Client: A single tryptophan stands out among the arginines and prolines of this site on the target, a 2'-5' RNA ligase family protein from an unclassified Salinibacterium. The binder is a 94-residue minibinder.

Target sequence: MQRVVLVLPVEPLGVDDSFRVDRWPLHITVVPPFTARVSLAEIVRLAHSVAQGEEPFTVTVGDEALFGRNHDVPVNLIVEEERLFRLRQRLTDALVEAGAGAPKHPFSPHITMKDHARAYAGDSYLIDRLAVVDMAPRSDPKGRRVLAIAPFGPHTA

Starting binder: MKELKEKFINLFADVFDELDYVIDVEGDYGDLSPLIDFDALEEEVEAIETKEQLKEAMKKLKELIKKYGDWSPLMKDYAKEADELEKEINEKLG

The predicted pose of the binder on its target:
Amino acid sequence: MQRVVLVLPVEPLGVDDSFRVDRWPLHITVVPPFTARVSLAEIVRLAHSVAQGEEPFTVTVGDEALFGRNHDVPVNLIVEEERLFRLRQRLTDALVEAGAGAPKHPFSPHITMKDHARAYAGDSYLIDRLAVVDMAPRSDPKGRRVLAIAPFGPHTA
Amino acid sequence: MKELKEKFINLFADVFDELDYVIDVEGDYGDLSPLIDFDALEEEVEAIETKEQLKEAMKKLKELIKKYGDWSPLMKDYAKEADELEKEINEKLG
Repeated sequence: MQRVVLVLPVEPLGVDDSFRVDRWPLHITVVPPFTARVSLAEIVRLAHSVAQGEEPFTVTVGDEALFGRNHDVPVNLIVEEERLFRLRQRLTDALVEAGAGAPKHPFSPHITMKDHARAYAGDSYLIDRLAVVDMAPRSDPKGRRVLAIAPFGPHTA
Repeated sequence: MKELKEKFINLFADVFDELDYVIDVEGDYGDLSPLIDFDALEEEVEAIETKEQLKEAMKKLKELIKKYGDWSPLMKDYAKEADELEKEINEKLG
């Protein structure tokens, strides 16, 4: 069984980039890790199809919070942005229609703080692409690999 | 048998995705390896061929759901789904 996650890169990210979990470039997770119930090629196709219908938009980094079961994962929340929630819903609808899986949790947009980098409240980021990331087997020290980068559609003037 | 195995695999994936989600909120993995050998369990589940193997796997999944029942509100839903699937397995496979 293969697992994937859909993210919006905040730091540079390219196809075939590989990294350990603790070195993941900064991003916003838009669909949490899930077990793929269709081929990875189909998930990549769905990601490109949804992304083509999106226009680039800016998000603003908000307040700090502690996530995780033990409230020990430091994050920055994202200031509420309707376009981000619509993107999550469009991805969810596409995944459900394909029988690929579905997010089961409320969407809480955030950027997790990492040892190498963190976002700060008031920062702005242009969101213009979606990444499909392979969640390598848990026993694999490589961790993560980028399967695809799906650019958003043209910006309307 | 094939249909019931597919239903079991889907429930198994839902439970493991939830445990993974609770531990790994994008950042560092919680370490499930000392608690659960995920790779070994996935291989065992995919290799299920007999009624007795499916019943034994179902028992292990229910024990896992119970053990980690307070990690997420969704675990109550999965416990209910597991009970229903076990009844279906017992009715159809004896």

Consultant: Every structure and binding effect here is a computed prediction, not a measurement. Each round changes the binder and compares it with the reference, the best design so far.

Client: What about D17->G + D28->S? D17 pairs with target R3, rests against F34 and hydrogen-bonds to T35, while D28 only grazes target V21 and K114.

Consultant: The result is far inferior by the score, with no reliable placement on the target. Losing D17's polar network is the likelier cause, though the changes aren't separated.

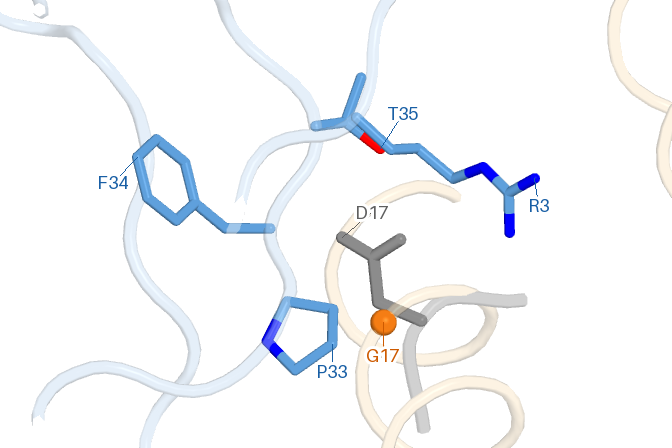
D17->G near target R3, F34 and T35, with the old side chain gray, the new orange and target residues blue. Each close-up shows one of several predicted models, with close polar atoms joined by dashes; the text counts only contacts that most of the models share.

Client: And E18->K + F38->W? E18 hydrogen-bonds to target H105, and F38 brushes target R138.

Consultant: Again far inferior, and the binding mode is uncertain. Reversing a charge near this arginine- and lysine-rich surface may hurt, but so may the bulky tryptophan.

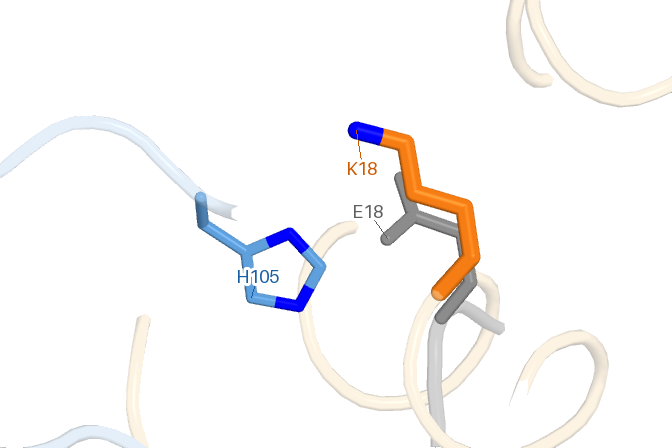
E18->K beside target H105.

Client: Next is Y29->D + M58->I. Y29 skims target V21, and M58 has no lasting contact.

Consultant: The score calls it even. D29 hydrogen-bonds to target T112 and pairs with K114, while I58 stays uninvolved. Lost contacts with target R37 and H105 may offset the gains.

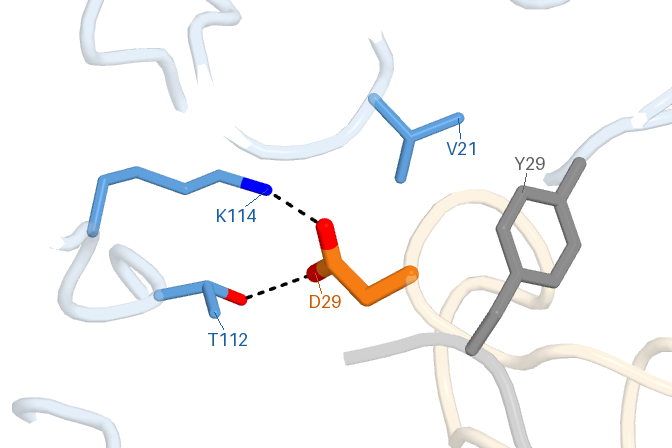
Y29->D with target V21, T112 and K114, the old binder overlaid on the new pose.

Client: What of D14->W + E46->I? D14 forms salt bridges with target R37 and K104, and E46 hydrogen-bonds to the backbone of target M1.

Consultant: That pair is inferior by the score. W14 lies against both basic residues without complementing their charge, and I46 hardly reaches M1. Either lost polar interaction could be responsible.

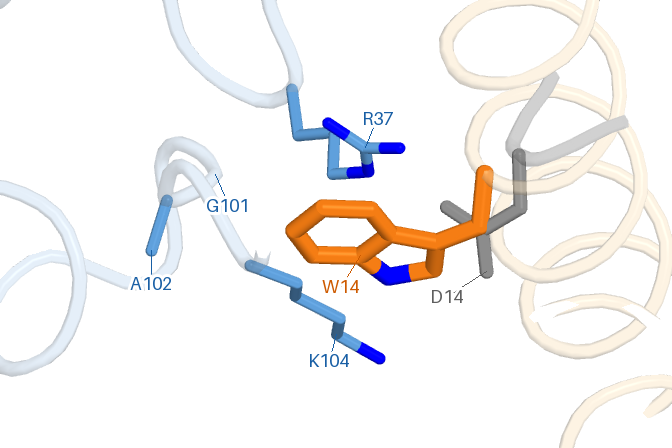
D14->W near target R37 and K104.

Client: Suppose Y29->D comes alone, replacing that light touch on target V21?

Consultant: It ties with the reference. The binder shifts, trading contacts elsewhere, and D29 finds no steady partner.

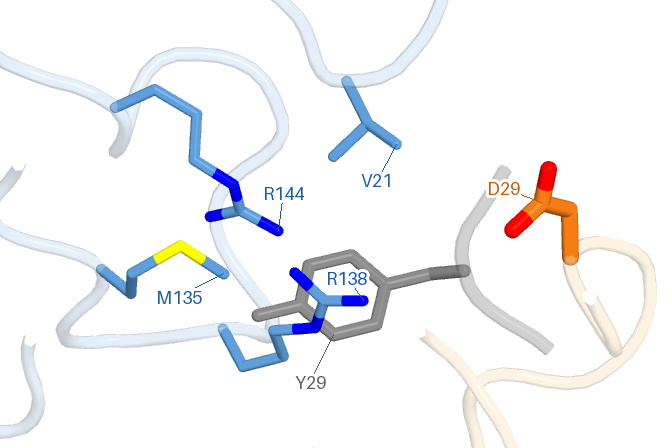
Y29->D with target V21, M135, R138 and R144.

Client: How about V25->Y + D70->E? V25 rests on target F67, and D70 just reaches target R69.

Consultant: The score is essentially unchanged. Y25 lies against target T29, P32 and H110, so a ring seems to fit. However, E70 has no regular partner, and binder V22 and L74 lose contacts.

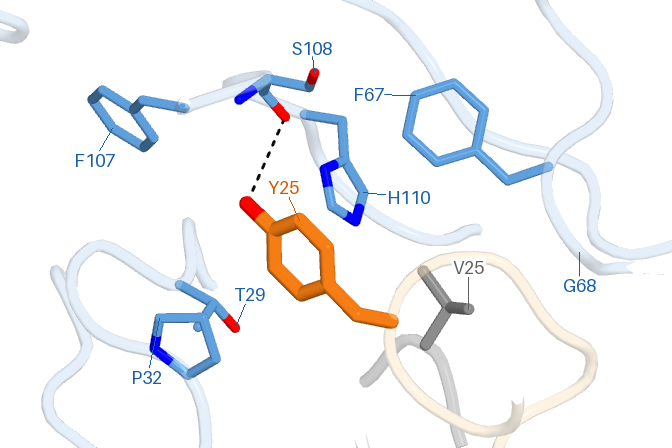
V25->Y among target T29, P32, F67 and H110.

Client: Then Y29->E, a longer acid where the tyrosine skims target V21?

Consultant: Another draw. The pose moves and E29 holds nothing consistently, suggesting that position 29 contributes little to this reference.

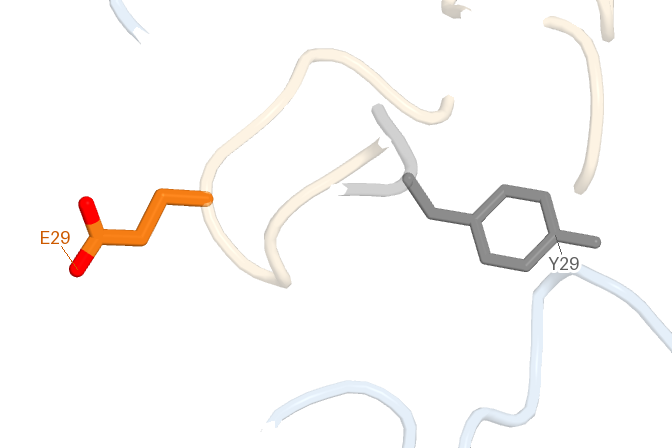
Y29->E, the old binder overlaid on the new pose, with no target residue close enough to draw.

Client: What happens with D14->T + Y21->G? D14 bridges target R37 and K104, and Y21 sits against target P32 and H105.

Consultant: By the score it is far inferior, and no dependable complex emerges. A charge and an aromatic contact go together, and glycine may loosen the first helix, so blame can't be assigned.

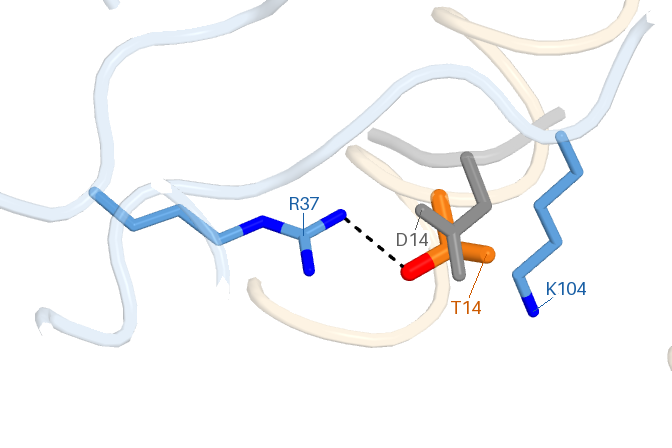
D14->T near target R37 and K104.

Client: And D20->L + E26->M? D20 pairs with target R3 and R138, and E26 lies against target T29 and H110.

Consultant: This design is far superior by the score and becomes the reference. The binder resettles, with L20 against target R3 and P33. M26 meets target F67 and G68, making a backbone-to-backbone hydrogen bond with G68. Binder D24 also gains target M135, and V25 gains P32. Nonpolar side chains probably suit these patches better than acids, though the two changes share the credit.

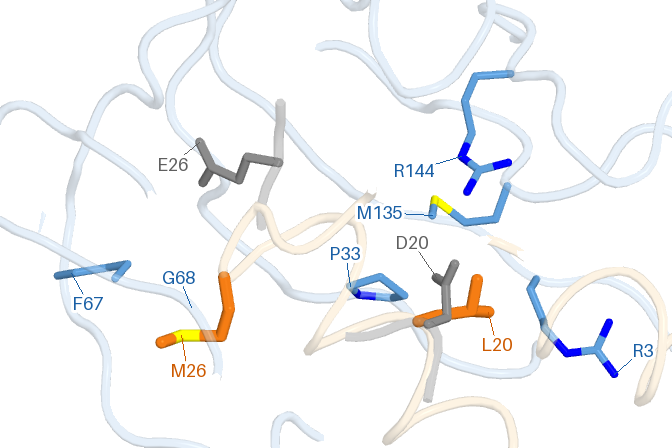
D20->L + E26->M with target R3, P33, F67 and G68, the old binder overlaid on the new pose.

Client: What about D28->N? D28 now nestles against target G68 and R69, with a salt bridge to R69 and a hydrogen bond to its backbone.

Consultant: Small as the change is, it comes out far inferior. N28 merely brushes target D72 and V73, and binder V25 loses its backbone hydrogen bond to target H110. Asparagine is similar in shape but neutral, so the charge probably anchors this loop.

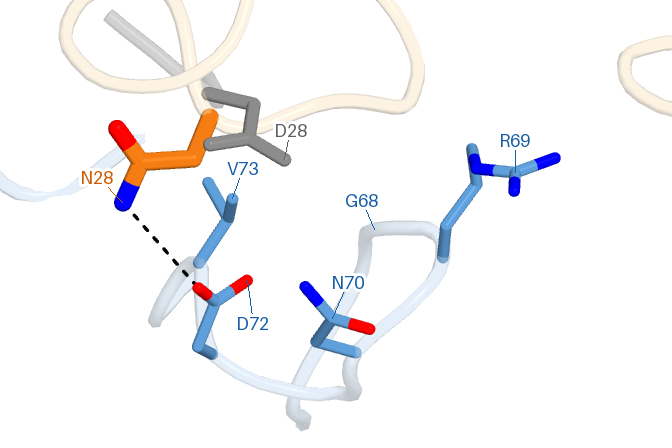
D28->N near target G68, R69, D72 and V73.

Client: Next, E18->A + D39->N. E18 hydrogen-bonds to target H105, and D39 leans on target P141.

Consultant: The score stays about level, so the reference stands. A18 scarcely reaches H105, while N39 keeps P141. Neither acid appears essential here, so the earlier E18->K + F38->W result may reflect more than a lost hydrogen bond.

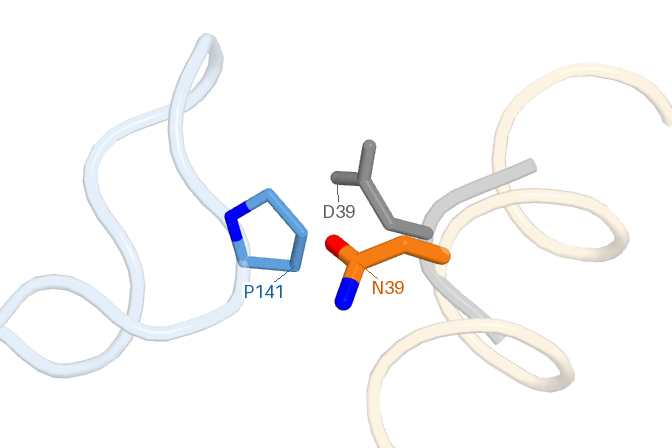
D39->N beside target P141.

Client: And V22->N + L35->F? V22 touches target R69, and L35 touches target K142.

Consultant: Together they are inferior by the score. N22 still meets R69, and F35 moves to target P141. The contacts don't clearly explain the decline.

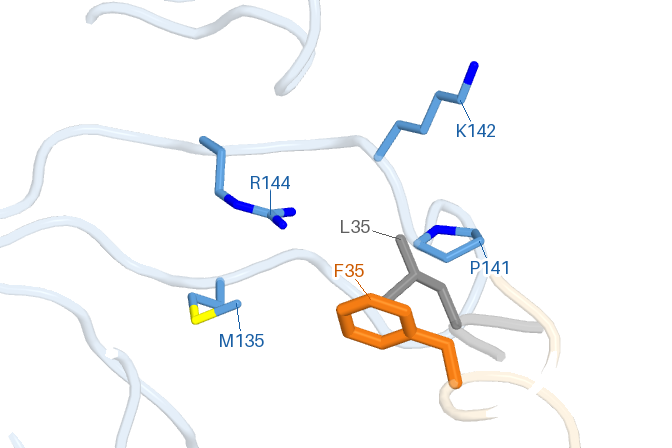
L35->F near target M135, P141 and K142.

Client: What does L20->A do, given that L20 rests on target R3 and P33?

Consultant: The score rates it far inferior. A20 hardly reaches R3, and the binder shifts. Its D24 loses target M135 and R144, and its V25 loses the hydrogen bond to H110. Leucine's bulk apparently seats the helix, so removing the original charge is not enough.

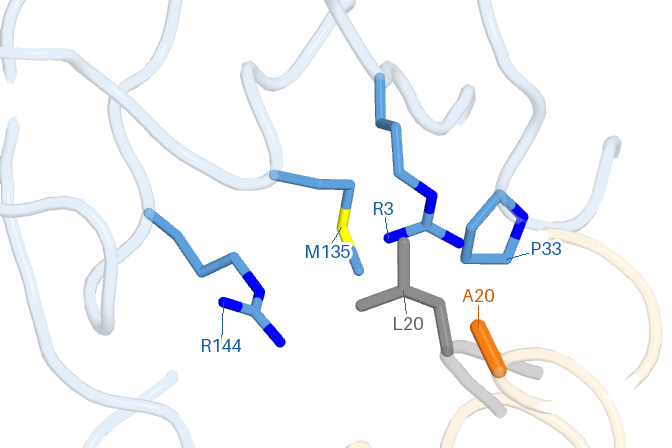
L20->A with target R3, P33, M135 and R144.

Client: How about D17->Q + G27->Y? D17 lies against target F34 and hydrogen-bonds to T35, backbone included, while G27 grazes target V73.

Consultant: Far inferior by the score, with no trustworthy docking. Both designs that replace D17 fare this way, hinting that its short acidic side chain matters. Each has a second change, though, and here tyrosine could crowd the loop.

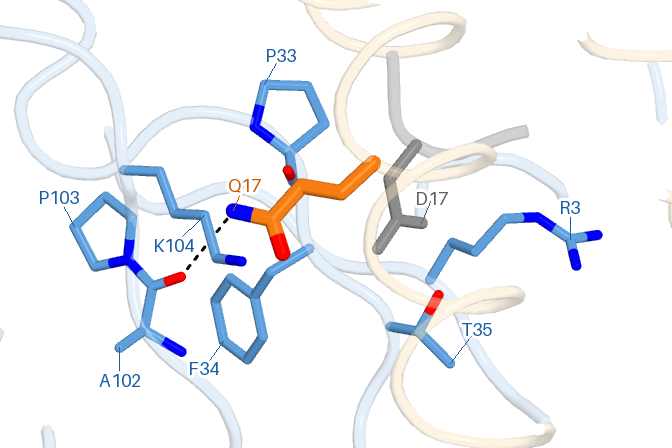
D17->Q near target R3, F34 and T35.

Client: And Y29->D on the present reference, where Y29 sits against target V21 and D22?

Consultant: It is superior by the score and is carried forward. D29 stays beside target D22 and forms a salt bridge with K114. Binder N10 and D24 gain hydrogen bonds to target R37 and W24 respectively, although the D14 bridge to R37 and the M26 bond to G68 disappear. The K114 bridge also appears with Y29->D + M58->I, without a gain, so the benefit probably depends on the pose that comes with L20 and M26.

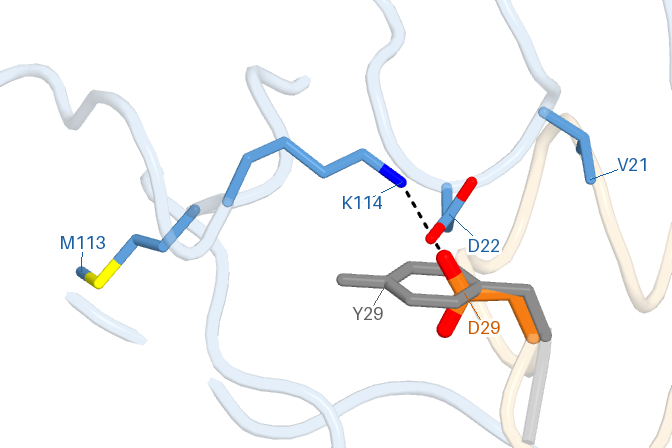
Y29->D near target V21, D22 and K114.

Client: What of N10->Y + W71->E? N10 hydrogen-bonds to target R37, and W71 lies against target R69.

Consultant: This proves inferior to the reference. Y10 rests on R37 without the hydrogen bond. E71 pairs with R69, but binder D28 loses its own bridge there, so the two acids may compete for one arginine. The tyrosine could also contribute.

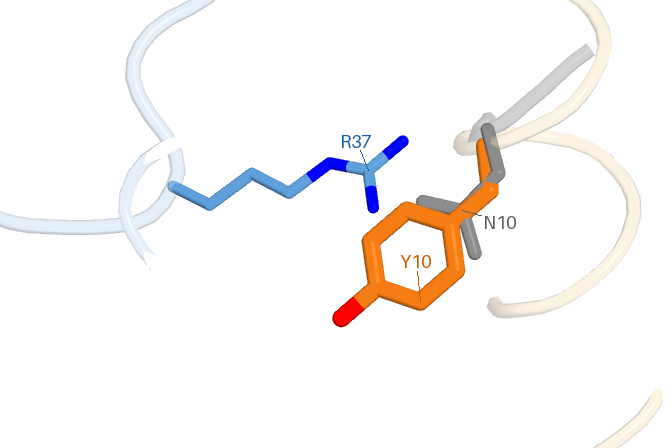
N10->Y beside target R37.

Client: And L32->V? L32 touches target V21 and K142.

Consultant: By the score, that is far inferior. V32 keeps neither contact, the pose shifts, and binder I9, N10 and L20 lose contacts too. Valine is probably too short to span the gap.

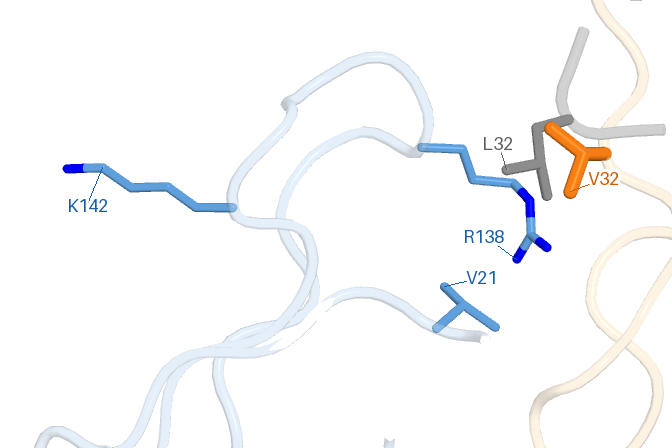
L32->V with target V21, R138 and K142.

Client: Which design is best overall?

Consultant: The one carrying D20->L + E26->M + Y29->D. It is far superior to the start by the score, and its interface is predicted with confidence.

Final binder: MKELKEKFINLFADVFDELLYVIDVMGDDGDLSPLIDFDALEEEVEAIETKEQLKEAMKKLKELIKKYGDWSPLMKDYAKEADELEKEINEKLG

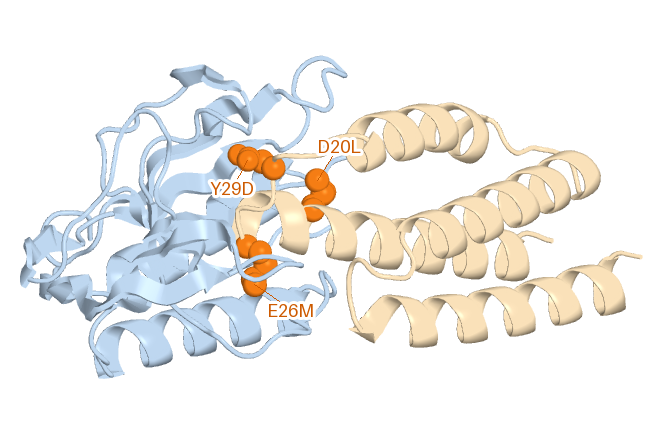
The final complex, target pale blue and binder pale orange, with side chains that differ from the start as orange spheres.

Client: So what does this target want from a binder?

Consultant: The predictions favor leucine-sized nonpolar side chains at binder position 20, against target R3, P33 and M135, and at 32, against target V21 and K142. They favor aspartate at 28 for target R69 and, in this pose, at 29 for target K114. Single changes support all four.

Paired changes give weaker support for binder M26 near target G68, D17 at target T35, D14 at target K104 and Y21 against target P32 and H105. Binder positions 18, 25 and 39 look more tolerant, though lysine at 18 is suspect.

They argue against shortening L20 or L32, neutralizing D28 and, less firmly, replacing D17 or adding a rival acid near target R69. A salt bridge seems to help only when it fits the packing around it.